Researcher: Which surface does this antibody Fv cover on its target, a DUF2188 domain-containing protein from an unclassified Methylobacterium?

Target: MARERFTVNPNGDKGWTVKKGGAVIANTATQEDGIDRAVTAAKKVENGGGKAQVLIKNREGKVRDERTYGDDPNPPKG

Starting design: VH: EVQLQQSGPELVKPGASVKVSCKASGYTLTHSDIYWVKQSHGKSLEWIGYIYFYLADTSYNQKFKGKATLTVDKSSSTAFMHLNSLTSEDSAVYYCARRRLSDDEDYFYWGQGTSVTVSS VL: DIVLTQSPASLAVSLGQRATISCKASQSVGDYFSYLLNWYQQKPGQPPKLLIYAASKLASAIPARFSGSGSGTDFTLNIHPVQEEDAATYYCQQLGSNPKTFGGGTKLEIK

In silico complex, binder last:
């Protein structure tokens, strides 16, 4: 089962875009709201038995935080 | 001005439980992660986990799963860590730390610490 | 688990000189050109205080004499010029993967 990747990206000067595997799933006014949306979506994948990752980017498009879902007990024990 | 106030020192017997609180003053903890960290005497810091205050979403260090339970009470702007089945190895100072990501800033503020001493 | 090895374990530096503290990770602590590594200062009887985040970004209200650098597995905290209030223990922490591990600490003394 492939890991679903969610990203919280800058969008213009002040806005933010949440993507699932490259597809836009939300636009938000603040990074905090974008994070909320991405985490909610990732938790939904985990609750359905899948794996997910959330990458939170700064205004330069660089990752500043990462969250992993559906993988906590497995590596390296898998 | 951010202040995290943790509950006071705990002296407890082996097998008991404690609940450490971490309360924000001056504003709410919405959109914050509350990290919990253990520091045994004379040793380095260990990450226990965090709770994303807005959604009560948790992430744990596998070492502390079953030992620690993280919760929040939104109405009081308070995060809690419950430690169960205490042994002498659980004696440490426990910190909460608020992390807030805001655009290009990473805010990371620590509570004063809560000393937990487990003695027979 | 990513192991963070700090060196030296302790050092003594004269006022006004440079202190250099190393943090070496057992594997890369970041992807996508962001290195998720924080530096903290802890004085006796006090909680840690964030100095540097994302390997090189200065935290709010931290003096510019603190700086961080590094990439991949090798990271450095520099303090220049060292002042008397900088006597403390310094910790690195990686946030690139769970568990979010800390280094063993480096104690800085002022001679």
């Amino acid at each position: 089962m492939a890991r679903e990747r969610f990203t919280v990206n800058p969008n213009g000067d002040k806005g933010w875009t949440v993507k699932k595997g490259g597809a836009v799933i939300a636009n938000t006014a603040t990074q905090e709201d974008g994070i909320d949306r991405a985490v909610t979506a990732a938790k939904k994948v985990e609750n359905g038995g899948g794996k997910a990752q959330v990458l939170i980017k700064n205004r330069e498009g660089k990752v500043r935080d990462e969250r992993t879902y559906g993988d906590d007990p497995n590596p390296p024990k898998g | 001005e951010v202040q995290l106030q943790q509950s006071g020192p705990e002296l407890v017997k082996p097998g008991a439980s404690v609940k450490v609180s971490c309360k924000a003053s001056g504003y709410t903890l919405t959109h914050s992660d509350i990290y919990w960290v253990k520091q045994s005497h004379g040793k380095s810091l260990e990450w226990i986990g965090y709770i994303y205050f807005y959604l009560a979403d948790t992430s744990y260090n596998q070492k502390f799963k079953g030992k620690a339970t993280l919760t929040v009470d939104k109405s009081s702007s308070t995060a809690f860590m419950h430690l169960n089945s205490l042994t002498s190895e659980d004696s440490a100072v426990y910190y909460c730390a608020r992390r807030r990501l805001s655009d290009d800033e990473d805010y990371f503020y620590w509570g004063q610490g809560t000393s937990v001493t487990v003695s027979s | 688990d990513i192991v963070l090895t700090q060196s030296p374990a302790s050092l003594a530096v004269s006022l006004g000189q440079r202190a250099t503290i190393s943090c070496k990770a057992s594997q890369s602590v970041g992807d996508y050109f962001s290195y998720l590594l924080n530096w903290y200062q802890q004085k006796p009887g006090q909680p840690p205080k964030l100095l540097i985040y994302a390997a090189s970004k200065l935290a709010s209200a931290i003096p510019a004499r603190f700086s961080g650098s590094g990439s991949g597995t090798d990271f450095t905290l520099n303090i220049h010029p060292v002042q008397e209030e900088d006597a403390a223990t310094y910790y690195c922490q990686q946030l690139g993967s769970n568990p979010k591990t800390f280094g063993g600490g480096t104690k800085l003394e002022i001679k």

Modeller: It covers a helix, including E32, D36, V39 and K43, and the neighbouring strands and loop from I56 to Y69. Every structure and outcome here is computed, with no affinity measured. Numbering runs sequentially along each chain; binder residues are marked heavy or light, and the rest are the target's.

Researcher: What does heavy H31E/S102Q do?

Modeller: Heavy H31 rests on E32 and hydrogen-bonds to D36, while heavy S102 grazes Q31, E32 and R64. The pair is predicted to impair binding severely, leaving no reliable pose. A glutamate beside two target acids may be repelled, though neither swap is tested alone.

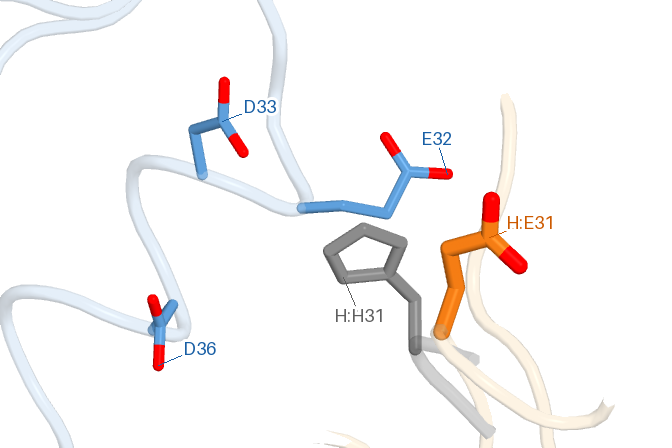
Heavy H31E near target E32, D33 and D36, with the old side chain gray, the new one orange and target residues blue. Each close-up shows one of several predicted models, with close polar atoms joined by dashes; a bond that most other predictions lack is treated as absent in the text.

Researcher: And heavy Y54R with light Y53F/G96E?

Modeller: Heavy Y54 lies against D36; neither light residue has a lasting contact. This variant is predicted to improve binding and becomes the current lead. Heavy R54 forms a salt bridge with D36 and a hydrogen bond to T40, while light F53 brushes R64 and light E96 makes no stable contact. Charge pairing with the acidic helix is the likeliest reason, but the swaps share the credit.

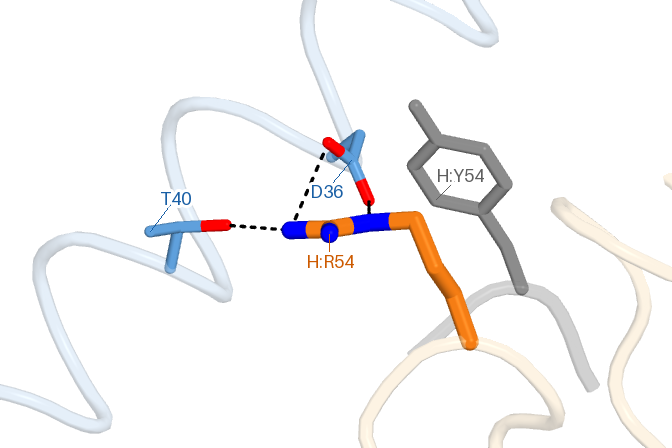
Heavy Y54R with target D36 and T40.

Researcher: What about light F33M/E96G?

Modeller: Neither old residue stays in touch with the target. The swaps are predicted to impair binding, so the lead stands. Light M33 has no lasting contact, light G96 skims E66, and heavy R54 loses its bond to T40. Contacts at the swapped positions do not explain the result.

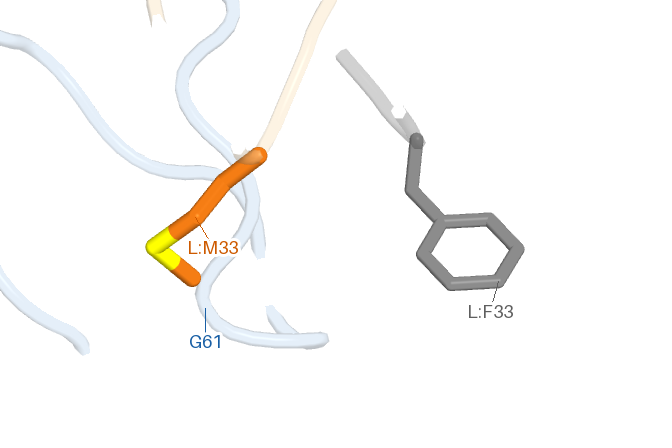
Light F33M near target G61, with the old binder laid onto the new pose.

Researcher: How does heavy D33T with light L36Y fare?

Modeller: Heavy D33 forms a salt bridge with R67 but sits near the like-charged D65; light L36 leans on R64. The variant is predicted to impair binding greatly, and its placement is uncertain. Threonine gives up the charge pair, and tyrosine may be too bulky against the strand.

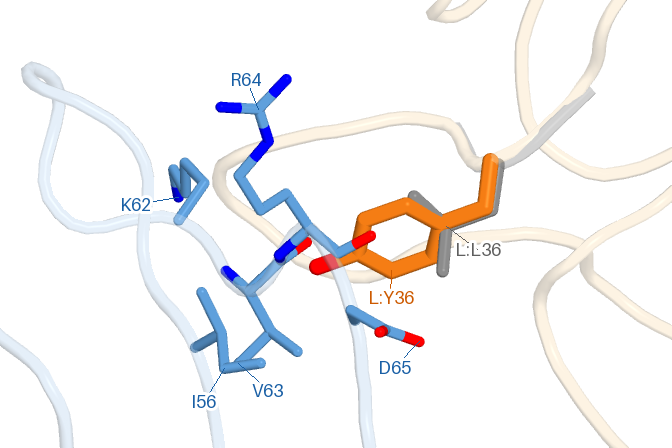
Light L36Y near target V63, R64 and D65, with the variant laid onto the earlier design's pose.

Researcher: Suppose we take heavy D104Y with light L36R?

Modeller: Heavy D104 contacts R59 and hydrogen-bonds to its backbone, and light L36 again starts against R64. This combination is predicted to impair binding sharply. Heavy Y104 still touches R59 but loses the bond. Light R36 lies along V63, R64 and D65, bonding to the V63 backbone. Despite that reach, removing an acid and adding a base probably suits this arginine-rich patch poorly.

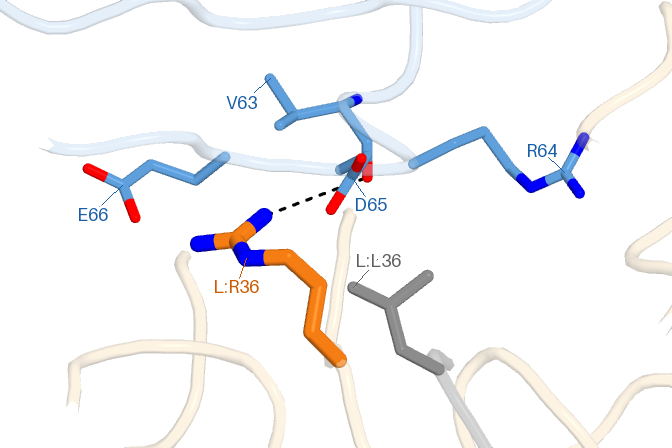
Light L36R with target V63, R64, D65 and E66.

Researcher: What happens with heavy Y52L/R54H/L55I?

Modeller: Heavy Y52 and R54 engage D36, the latter also T40, while heavy Y52 and L55 cover V39. Together the swaps are predicted to impair binding badly, and no dependable pose emerges. Leucine has no hydroxyl and histidine is shorter and mostly neutral, so both polar links to D36 are probably compromised.

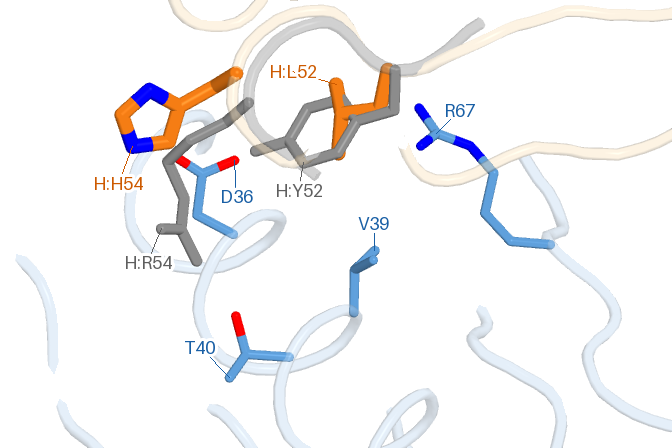
Heavy Y52L and R54H with target D36, V39, T40 and R67.

Researcher: And heavy S102D with light N98S?

Modeller: In the current lead, heavy S102 sits against E32, and light N98 has no persistent contact. This too is predicted to impair binding greatly, with the complex poorly defined. An aspartate facing E32 suggests charge repulsion, although the light swap may contribute.

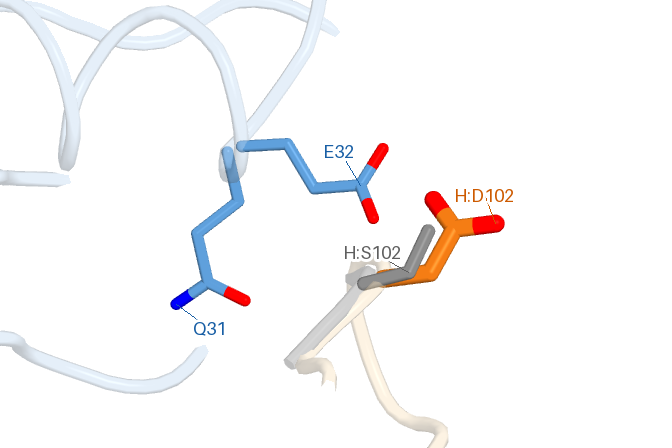
Heavy S102D near target Q31 and E32, with the variant laid onto the earlier design's pose.

Researcher: What comes of heavy Y52I with light S34N?

Modeller: Heavy Y52 bonds to D36 and covers V39; light S34 touches K62 and bonds to the V63 backbone. The variant is predicted to impair binding severely and has no trustworthy pose. Isoleucine, like leucine, cannot supply tyrosine's hydrogen bond, and asparagine may fit poorly in serine's small space.

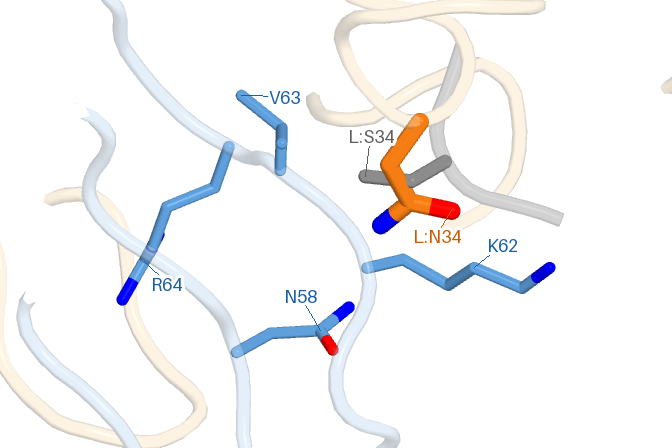
Light S34N near target K62, V63 and R64, with the variant laid onto the earlier design's pose.

Researcher: How about heavy D33Y/R54G?

Modeller: These residues pair with R67 and D36, respectively. Replacing both is predicted to impair binding by a wide margin, leaving the docking unresolved. Neither replacement is charged, so the loss of two salt bridges is a plausible cause.

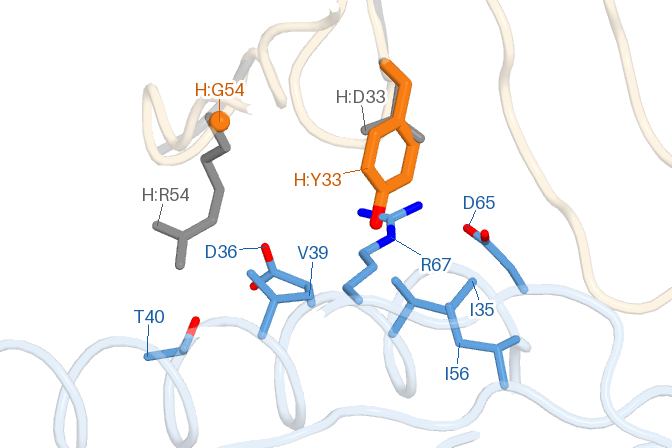
Heavy D33Y and R54G near target D36, T40, D65 and R67, with the variant laid onto the earlier design's pose.

Researcher: What does heavy R100Y/D104Q give?

Modeller: Heavy R100 forms a salt bridge with E32, and heavy D104 holds the R59 backbone. The change is predicted to impair binding greatly, with no convincing arrangement. Neutralizing both may spoil the loop's match to the acidic helix on one side and the basic loop on the other.

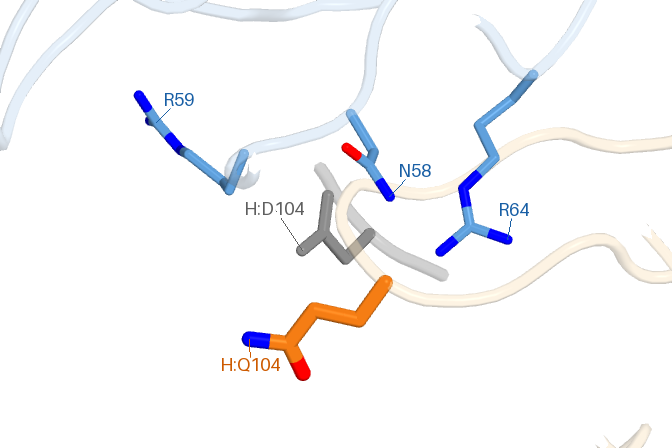
Heavy D104Q with target N58, R59 and R64.

Researcher: And heavy D33T/S102T?

Modeller: Heavy D33 pairs with R67, and heavy S102 meets E32. These threonines are predicted to impair binding substantially. The pose shifts: heavy T33 makes only a hydrogen bond to R67, heavy T102 loses steady contact, and heavy D57 loses its salt bridge with K43. As in the other variants lacking an acid at heavy 33, the missing charge may matter.

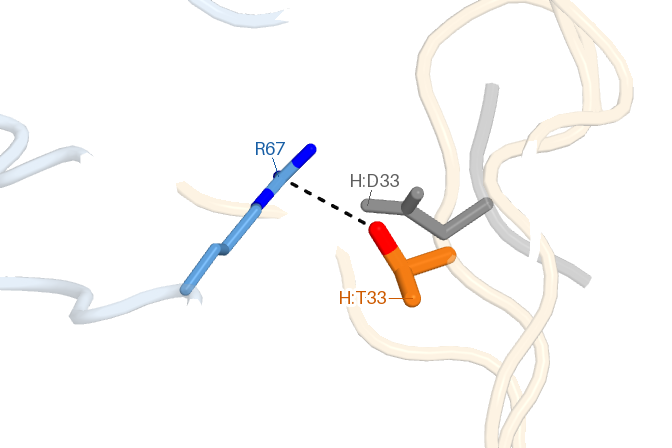
Heavy D33T with target R67.

Researcher: Where does heavy R100N/D103L land?

Modeller: Heavy R100 pairs with E32; heavy D103 pairs with R59 and makes backbone hydrogen bonds with Q31 and R64. The variant is predicted to impair binding severely. Heavy N100 makes no stable contact, and heavy L103 only grazes its neighbours, including W16 and R59. Losing both salt bridges probably loosens this loop.

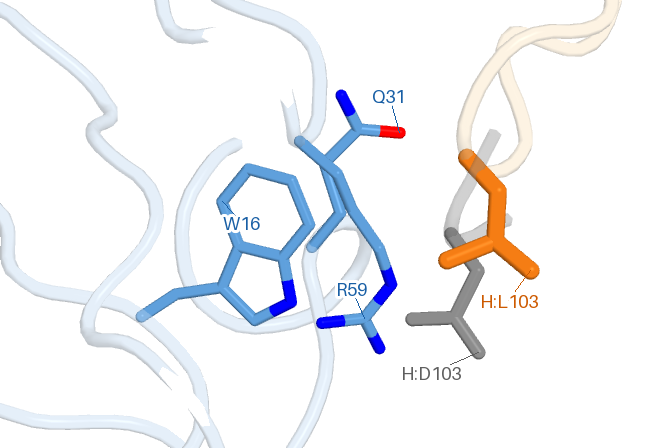
Heavy D103L with target W16, Q31 and R59.

Researcher: What about heavy D33E/D57V?

Modeller: Heavy D33 has its link to R67. Heavy D57 pairs with K43 and touches Y69, but lies near the acidic E46. The swaps are predicted to improve binding, making this the current lead. The pose shifts, with heavy E33 keeping the salt bridge and also lying against R67, and heavy V57 nestling against V39, K43 and Y69. Heavy Y50 gains contacts with R67 and the T68 backbone. A longer acid and a nonpolar fit free of E46 repulsion could both help; their effects are not separated.

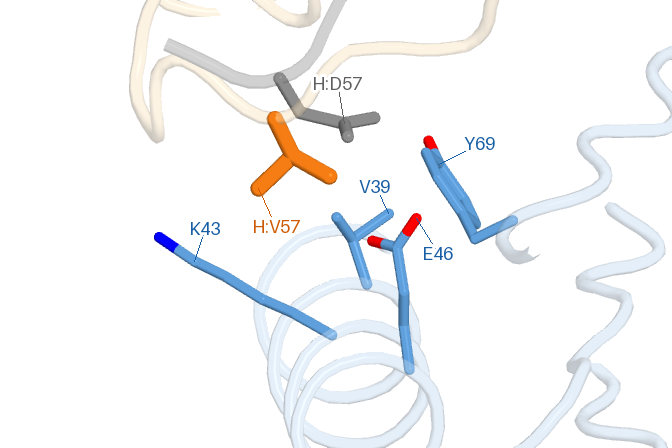
Heavy D57V with target V39, K43, E46 and Y69.

Researcher: What does light F33M/E96G do on this lead?

Modeller: Light F33 now brushes K62, and light E96 brushes E66. Here the pair is predicted to improve binding, and it is carried forward. Light M33 has no lasting contact and light G96 skims Q53 and E66, while light Y32 gains contact with target L55 and V63, and light L36 with D65. The same swaps were unfavorable earlier, so the shifted pose may be what makes removing an acid near E66 useful.

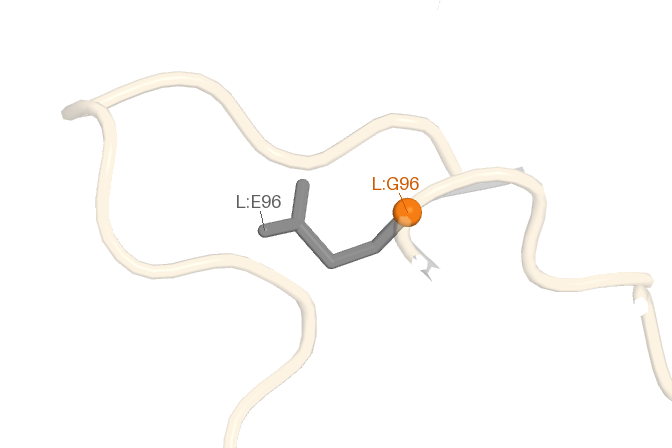
Light E96G, with no target residue close enough to be drawn.

Researcher: And heavy L101R with light G96L?

Modeller: Heavy L101 rests on R64 and D65, and light G96 lies at the edge of Q53 and E66. This variant is predicted to impair binding greatly, and no credible pose is found. Arginine could be repelled by R64, and leucine may crowd the space glycine leaves.

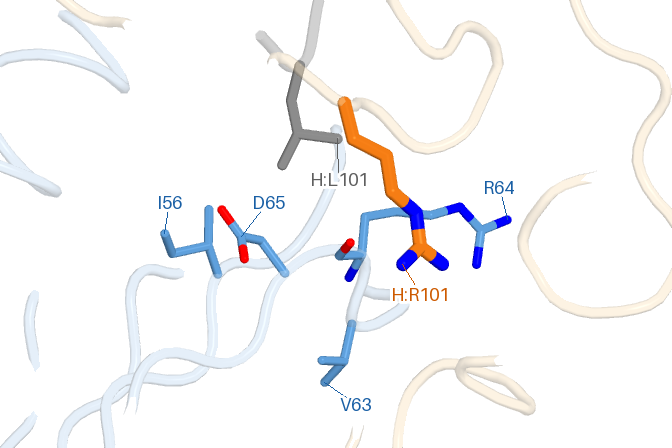
Heavy L101R near target I56, V63, R64 and D65, with the variant laid onto the earlier design's pose.

Researcher: Which design comes out best overall?

Modeller: It carries heavy D33E/Y54R/D57V and light F33M/Y53F, with light 96 back at glycine. It is predicted to improve binding greatly over the start, with a confidently modelled interface.

Final design: VH: EVQLQQSGPELVKPGASVKVSCKASGYTLTHSEIYWVKQSHGKSLEWIGYIYFRLAVTSYNQKFKGKATLTVDKSSSTAFMHLNSLTSEDSAVYYCARRRLSDDEDYFYWGQGTSVTVSS VL: DIVLTQSPASLAVSLGQRATISCKASQSVGDYMSYLLNWYQQKPGQPPKLLIFAASKLASAIPARFSGSGSGTDFTLNIHPVQEEDAATYYCQQLGSNPKTFGGGTKLEIK

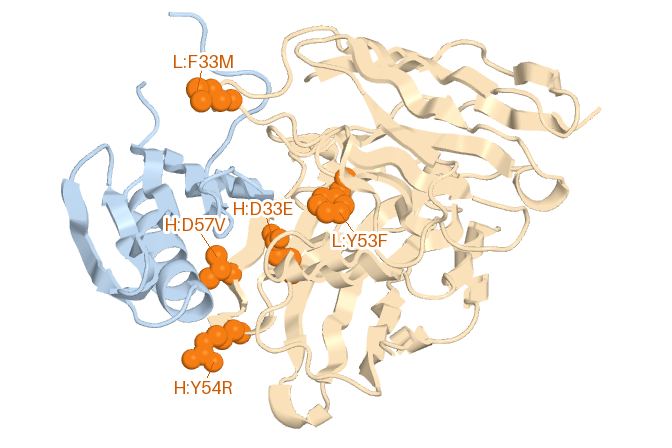
The final complex, with the target pale blue, the binder pale orange and side chains that differ from the start as orange spheres.

Researcher: So what does this target want from a binder?

Modeller: The predictions favor matching its charges patch by patch: arginines at heavy 54, 99 and 100 for D36, D65 and E32, and acids at heavy 33 and 103 for R67 and R59. They favor heavy Y52 bonding to D36, with nonpolar heavy L55 and V57 over V39. Along the strand, heavy Y50 and L101 and light Y32 and L36 supply packing, light S34 bonds to the backbone, and light K100 pairs with E66.

They disfavor acids at heavy 31 or 102 beside E32, bulky or basic replacements for the leucines against R64, and neutral residues at heavy 33, 100, 103 or 104. Because every variant combines swaps, these preferences are inferences, and they can change when the pose moves.